An isoleucine, sitting just where a strand turns into a short loop, is the landmark of this site on a KTSC domain-containing protein from Bifidobacterium. The binder was a nanobody, numbered here sequentially along its chain. Every structure was modelled, and calculation alone decided whether an edit helped, hurt or preserved binding.

Target sequence: MSGRYSLPDGIGVPYHVPISDTESDLHIQVGDRFYGFVRESRLFDGRCEYTPLAPVGGYYEPVGDTQYPTLPEALAALADHLGDEDLKHRLEKES

Starting nanobody: QVQLQESGGGLVQAGGSLRLSCAASGSDYTINSMGWYRQAPGKLRELVAAISSGGTAIYADSVKGRFTISRDNAKNTVYLQMNSLKAEDTAVYYCNAIRVRDNRVYLYWGQGTQVTVSS

Modelled complex:
Amino acid sequence: MSGRYSLPDGIGVPYHVPISDTESDLHIQVGDRFYGFVRESRLFDGRCEYTPLAPVGGYYEPVGDTQYPTLPEALAALADHLGDEDLKHRLEKES
Amino acid sequence: QVQLQESGGGLVQAGGSLRLSCAASGSDYTINSMGWYRQAPGKLRELVAAISSGGTAIYADSVKGRFTISRDNAKNTVYLQMNSLKAEDTAVYYCNAIRVRDNRVYLYWGQGTQVTVSS
């Protein structure tokens, strides 16, 4: 039932919020700073793809190469798009 | 423009029940995800439960087994049945909606409804 997910140093919300039967959004937040979402999409063969979504004037859009095979790669792409060195450091520390 | 309106909050004794409702207006389309978050004074807003249009639901560990989320897609309305309420459930409960359209993700919040659980 619970889609609990743990990120390093408390990055993100501990749950994947369901969008559909095969997609969920992971909120990427550290303390009271919100960075965006990573969408997890489950493919027919059981693999997942990850889409980093960054804020753009009242909504969120895919960034970077748009789809990544792993969560760390999608997080790195989100951090690169935002230019946030603190987020990048946290991700490297935990990999 | 989607607007969310919560209702059903109030004062209730510990062990009691409440049912929250949240109706989305201003959209001709089914909302991809609807849910409930809550925030107590001095704390960060936390997820309570969320449900997709297809009926896939998740719950925070603290409410699992006591709260049930459901939705009526035709009315774009989400419900939270809250049973066995405890003092720690006291918070403002916010309705949340996520709409996905043309690779864009839109996030909407309601104004909140107060739930107070007395001992």

At the outset, CDR1 and CDR2 gathered around the target's Pro18 and that isoleucine, Ile19, while CDR3 ran along the target strand from Tyr59 to Pro62. Each variant was built on the best design so far, which I'll call the parent.

With glycine in place of Ser52 (CDR2) and isoleucine in place of Val105 (CDR3), predicted affinity declined sharply from the parent. Ser52 had nestled against the target's Pro18, Ile19 and Ser20, whereas glycine held no lasting contact. Ile105 kept valine's contact with target Leu53 and its backbone hydrogen bond to Tyr60. The lost serine seemed the likelier cause, though the edits were not separated.

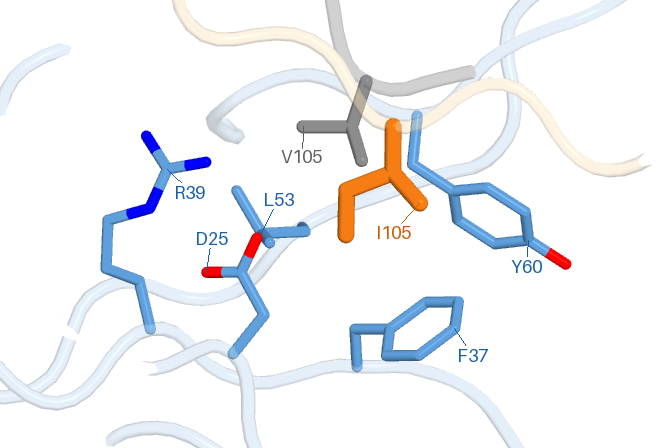
Isoleucine in place of Val105 near target Arg39, Leu53 and Tyr60, with the old side chain gray, the new one orange and target residues blue. The close-ups each come from a single predicted structure, whose polar contacts are dashed; the text goes by what most predictions agree on, which may be fewer bonds.

The predicted affinity of the variant with methionine in place of the binder's Tyr59 (CDR2) and valine in place of Leu107 (CDR3), set against the parent, came out about even. Either residue at 59 only grazed the target's Tyr15. Val107 still lay against target Phe37 and also met Tyr60, so a shorter hydrophobic side chain apparently sufficed.

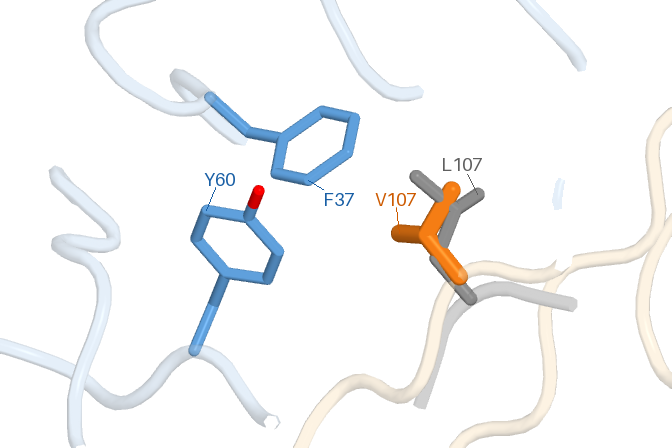
Valine in place of Leu107, with target Phe37 and Tyr60.

Our calculations indicated that phenylalanine in place of the binder's Tyr59 was roughly neutral toward complex formation. The ring still only brushed target Tyr15, suggesting that the hydroxyl had done little. The starting design remained the parent.

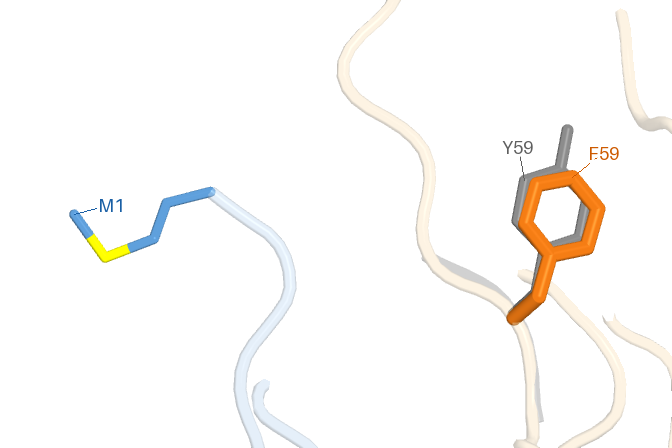
Phenylalanine in place of the binder's Tyr59, with target Met1.

Aspartate in place of both Asn32 (CDR1) and Ser52, with methionine in place of Ile58 (CDR2), brought a steep decline in predicted affinity. The binder shifted: position 32 left target Ile19, position 52 lost Ile19 and Ser20, and position 58 moved from Pro18 to Pro14 and Tyr15. New negative charges may have been unwelcome near a target loop that carries Asp21.

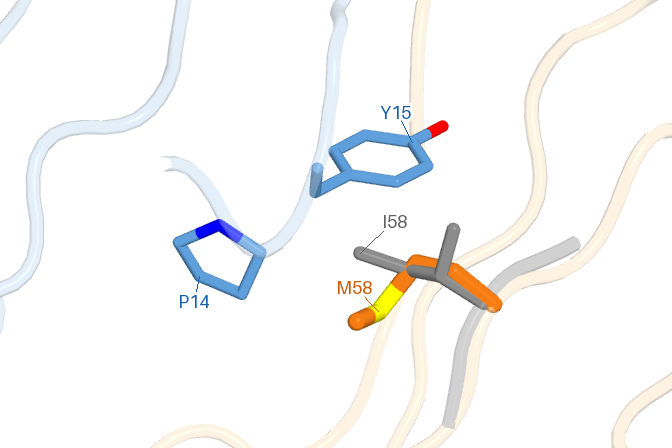
Methionine in place of Ile58, with target Pro14 and Tyr15 and the old binder laid onto the new pose.

Set against the parent, the variant with arginine in place of Gly54 (CDR2) and proline in place of Arg104 (CDR3) came out far behind in predicted affinity. Arg54 gained a salt bridge to target Asp21, but nearby Ser52 slipped off Ile19 and Ser20. Pro104 still touched the target's Tyr59, without arginine's hydrogen bond to it or its salt bridge to Glu61. The new charge pair apparently could not cover those losses.

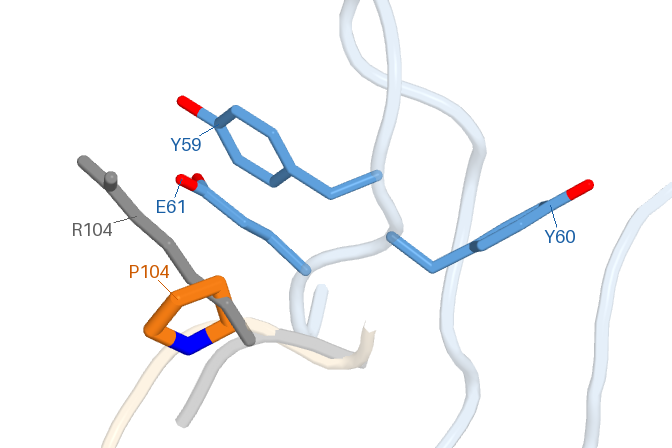
Proline in place of Arg104, with target Tyr59, Tyr60 and Glu61.

The calculations indicated that threonine in place of Val105 favored complex formation. Threonine is about valine's size but swaps a methyl for a hydroxyl. It gave up the contact with target Leu53, hydrogen-bonded to Arg39 and preserved the backbone pairing with Tyr60, against which the binder's Leu107 now also rested. A small polar group seemed to suit this spot beside a charged residue, and the variant became the parent.

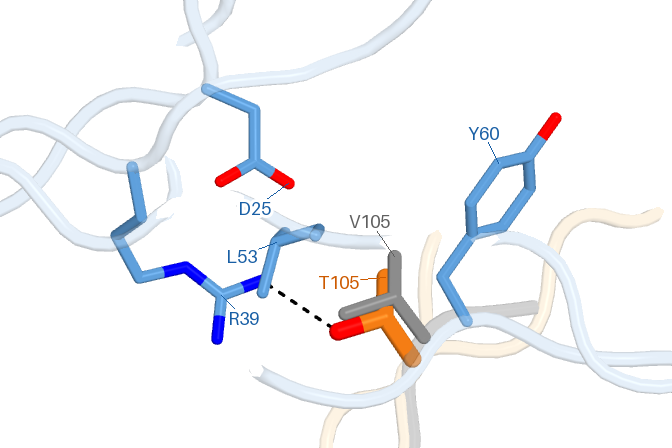
Threonine in place of Val105, with target Asp25, Arg39, Leu53 and Tyr60.

For serine in place of Ile58 together with tyrosine in place of Thr105, the prediction was a decline from the new parent. Ser58 stayed on target Pro18 and added a hydrogen bond to the His16 backbone. Tyr105 kept the bonds to Arg39 and Tyr60 while reaching Ile19 and Leu53. Elsewhere, the binder's Asn32 lost Ile19 and its Arg104 lost the hydrogen bond to target Tyr59, so the large ring may have disturbed its neighbors.

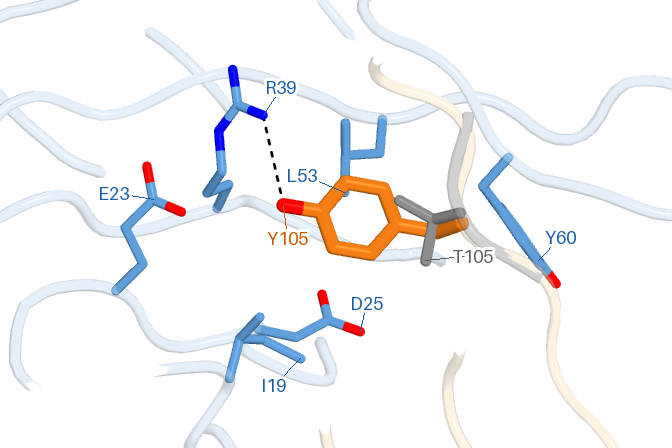
Tyrosine in place of Thr105, with target Ile19, Arg39, Leu53 and Tyr60.

The variant with phenylalanine in place of Asn32 and isoleucine in place of Arg104 fell far behind the parent in predicted affinity. Asn32 had touched target Ile19, and Arg104 had engaged Tyr59 and Glu61 through interactions isoleucine cannot reproduce. The model settled on no reliable binding arrangement, leaving no new contacts to interpret.

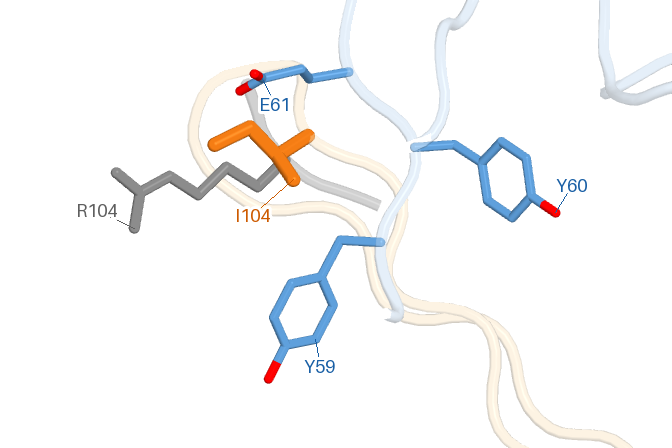
Isoleucine in place of Arg104, with target Tyr59, Tyr60 and Glu61.

Our calculations indicated that tryptophan in place of Ser52 strongly disfavored complex formation. The indole covered target Pro18, Ile19 and Ser20, as serine had, and extended to Asp21. However, the binder's Thr56 came off Pro18 and its Ile98 came off Ile19. This edit stood alone, and the likely reading is that its bulk spoiled the surrounding fit.

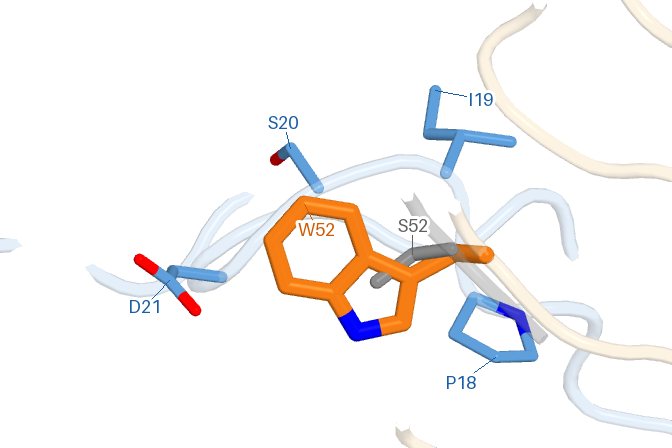
Tryptophan in place of Ser52, with target Pro18, Ile19, Ser20 and Asp21.

Predicted affinity dropped far below the parent's with phenylalanine in place of Ser33 (CDR1) and isoleucine in place of Leu107. Ser33 had hydrogen-bonded to the backbone of target Pro18 and touched Ile19. Phenylalanine, which has no side-chain donor, lay on Tyr15 and Val17 instead, and the binder moved, pulling its Thr56 and Ile58 off Pro18. Ile107 retained target Phe37 and Tyr60 and added Phe34.

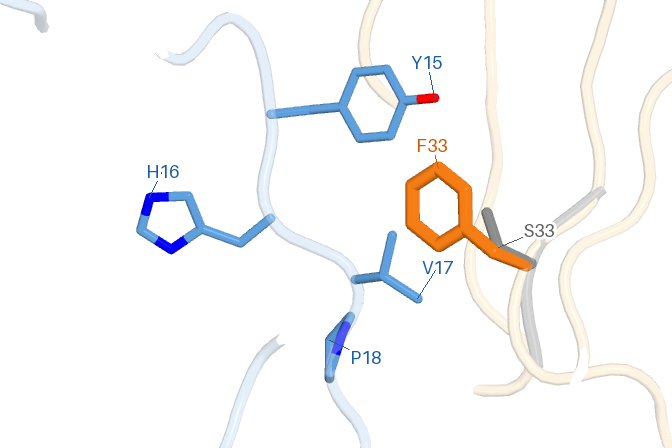
Phenylalanine in place of Ser33, with target Tyr15 through Pro18 and the old binder laid onto the new pose.

The variant with valine in place of Thr56 (CDR2), tyrosine in place of Arg104 and leucine in place of Tyr106 (CDR3) came out far behind in predicted affinity. Val56 kept target Pro18 and touched Asp21, and Leu106 stayed on the target's Tyr59. Tyr104 offered Glu61 a neutral hydrogen bond instead of a salt bridge and no longer hydrogen-bonded to Tyr59. Losing the charge may have mattered, but such modest contact changes did not fully explain the drop.

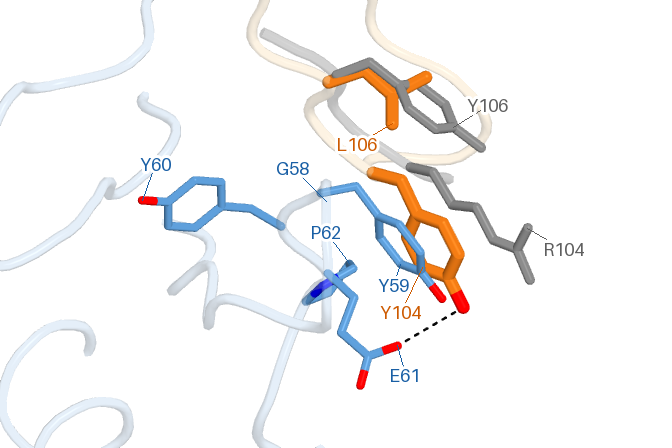
Tyrosine in place of Arg104 and leucine in place of Tyr106, with target Gly58 through Pro62.

By our calculations, glycine in place of Ser33, valine in place of Ile98 (CDR3) and alanine in place of Leu107 together strongly disfavored complex formation. Gly33 lost the hydrogen bond to target Pro18, Val98 kept Val17 but fell short of Ile19, and Ala107 kept Phe37 but not Tyr60. Shrinking all these side chains probably left the interface underfilled.

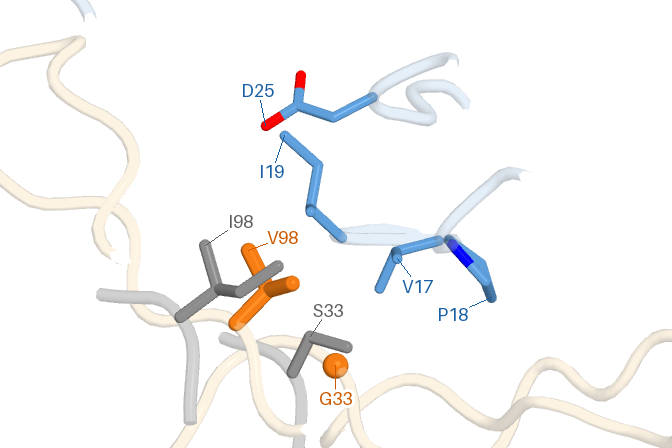
Valine in place of Ile98 and glycine in place of Ser33, with target Val17, Pro18, Ile19 and Asp25.

With only isoleucine in place of Leu107, predicted affinity showed no real departure from the parent. Both isomers lay against target Phe37 and Tyr60. That tolerance pointed to Phe33 as the main problem in the earlier variant that combined it with Ile107.

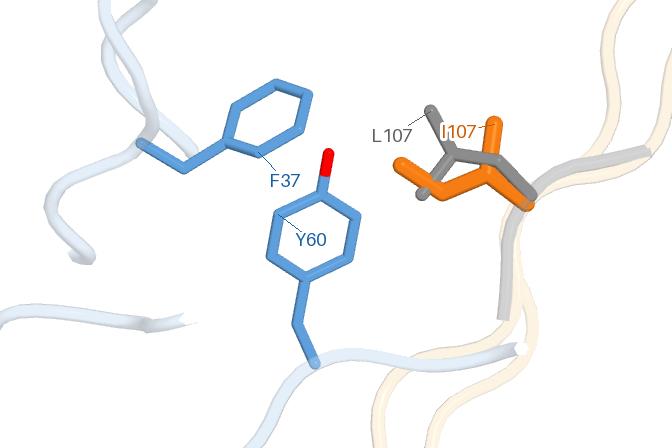
Isoleucine in place of Leu107, with target Phe37 and Tyr60.

The predicted affinity of the variant with arginine in place of Thr56 and asparagine in place of Ile58 came out ahead of the parent's. Both positions kept their contact with target Pro18. Arg56 also reached along the loop, hydrogen-bonding to Ser24 and to the backbone of Ser20, Asp21 and Glu23, while Asn58 bonded to the His16 backbone. A long, positive donor plausibly suits this acidic loop and its exposed carbonyls, though neither edit was tested alone. Both were carried forward with Thr105.

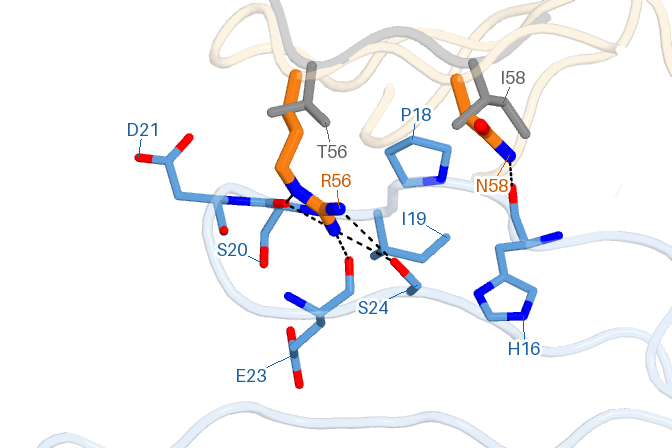
Arginine in place of Thr56 and asparagine in place of Ile58, with target His16, Pro18, Ser20, Asp21, Glu23 and Ser24.

The calculations indicated that isoleucine in place of Asn32, phenylalanine in place of Ile98 and glutamate in place of Arg104 strongly disfavored complex formation. In the parent, Ile98 had rested on target Ile19, Asn32 had only grazed it, and Arg104 had hydrogen-bonded to the target's Tyr59. No dependable pose emerged for the variant, so repulsion between Glu104 and target Glu61 remained only a possible explanation.

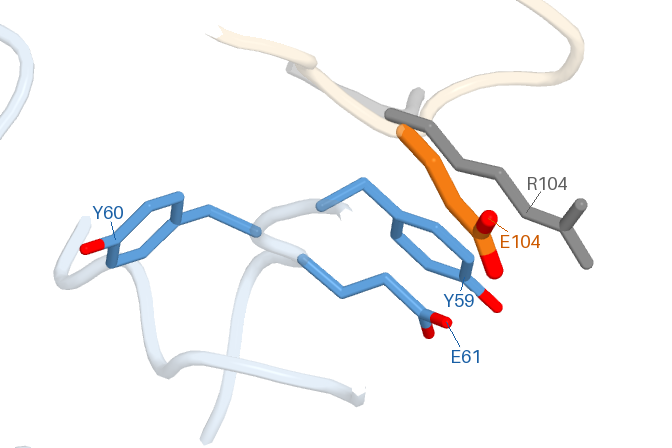
Glutamate in place of Arg104, with target Tyr59, Tyr60 and Glu61 and the variant laid onto the earlier design's pose.

Leucine in place of Ile98, arginine in place of Asn103 and phenylalanine in place of Tyr106, all in CDR3, improved predicted affinity over the parent. Leu98 traded target Ile19 for Val17, Asp25 and Phe37. Arg103 stayed against Pro62 and gained a hydrogen bond to Arg39 through its own backbone, while Phe106 kept the contact with the target's Tyr59. The binder's framework residues Tyr37 and Leu44 also picked up target Phe34 and Asp32, respectively. A better-seated CDR3 may explain the gain, but no single edit could be credited. All three were kept.

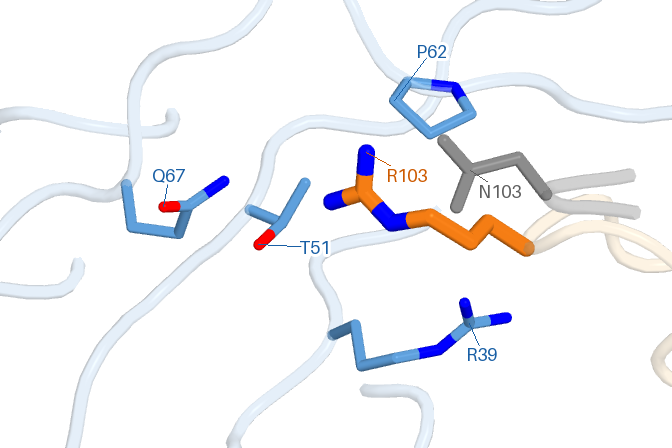
Arginine in place of Asn103, with target Arg39, Thr51, Pro62 and Gln67.

That variant, carrying Arg56, Asn58, Leu98, Arg103, Thr105 and Phe106, was the best overall, with a confidently modelled interface and predicted binding far better than the start.

Final nanobody: QVQLQESGGGLVQAGGSLRLSCAASGSDYTINSMGWYRQAPGKLRELVAAISSGGRANYADSVKGRFTISRDNAKNTVYLQMNSLKAEDTAVYYCNALRVRDRRTFLYWGQGTQVTVSS

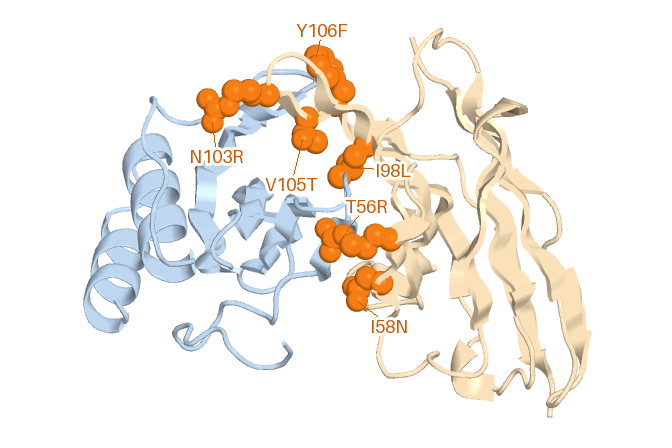
The whole final complex, with the target pale blue, the binder pale orange and the side chains that differ from the start as orange spheres.

Around the target's Pro18 and Ile19, the predictions favored small serines at binder positions 33 and 52, with Asn32 retained. They favored polar donors alongside: arginine at 56 for the acidic loop, paired with asparagine at 58 for the His16 backbone.

In CDR3, they favored threonine at 105 facing target Arg39 with its backbone paired to Tyr60, and arginine at 104 by Glu61. Leucine at 98, arginine at 103 and phenylalanine at 106 were favored as a set. Position 107 accepted leucine, isoleucine or valine against target Phe37 and Tyr60, and binder position 59 was permissive.

The clearest things to avoid were bulky aromatics at binder positions 33 and 52. Glycine at either site and every replacement of Asn32 or Arg104 also appeared only in variants predicted to bind far worse, though always alongside other edits.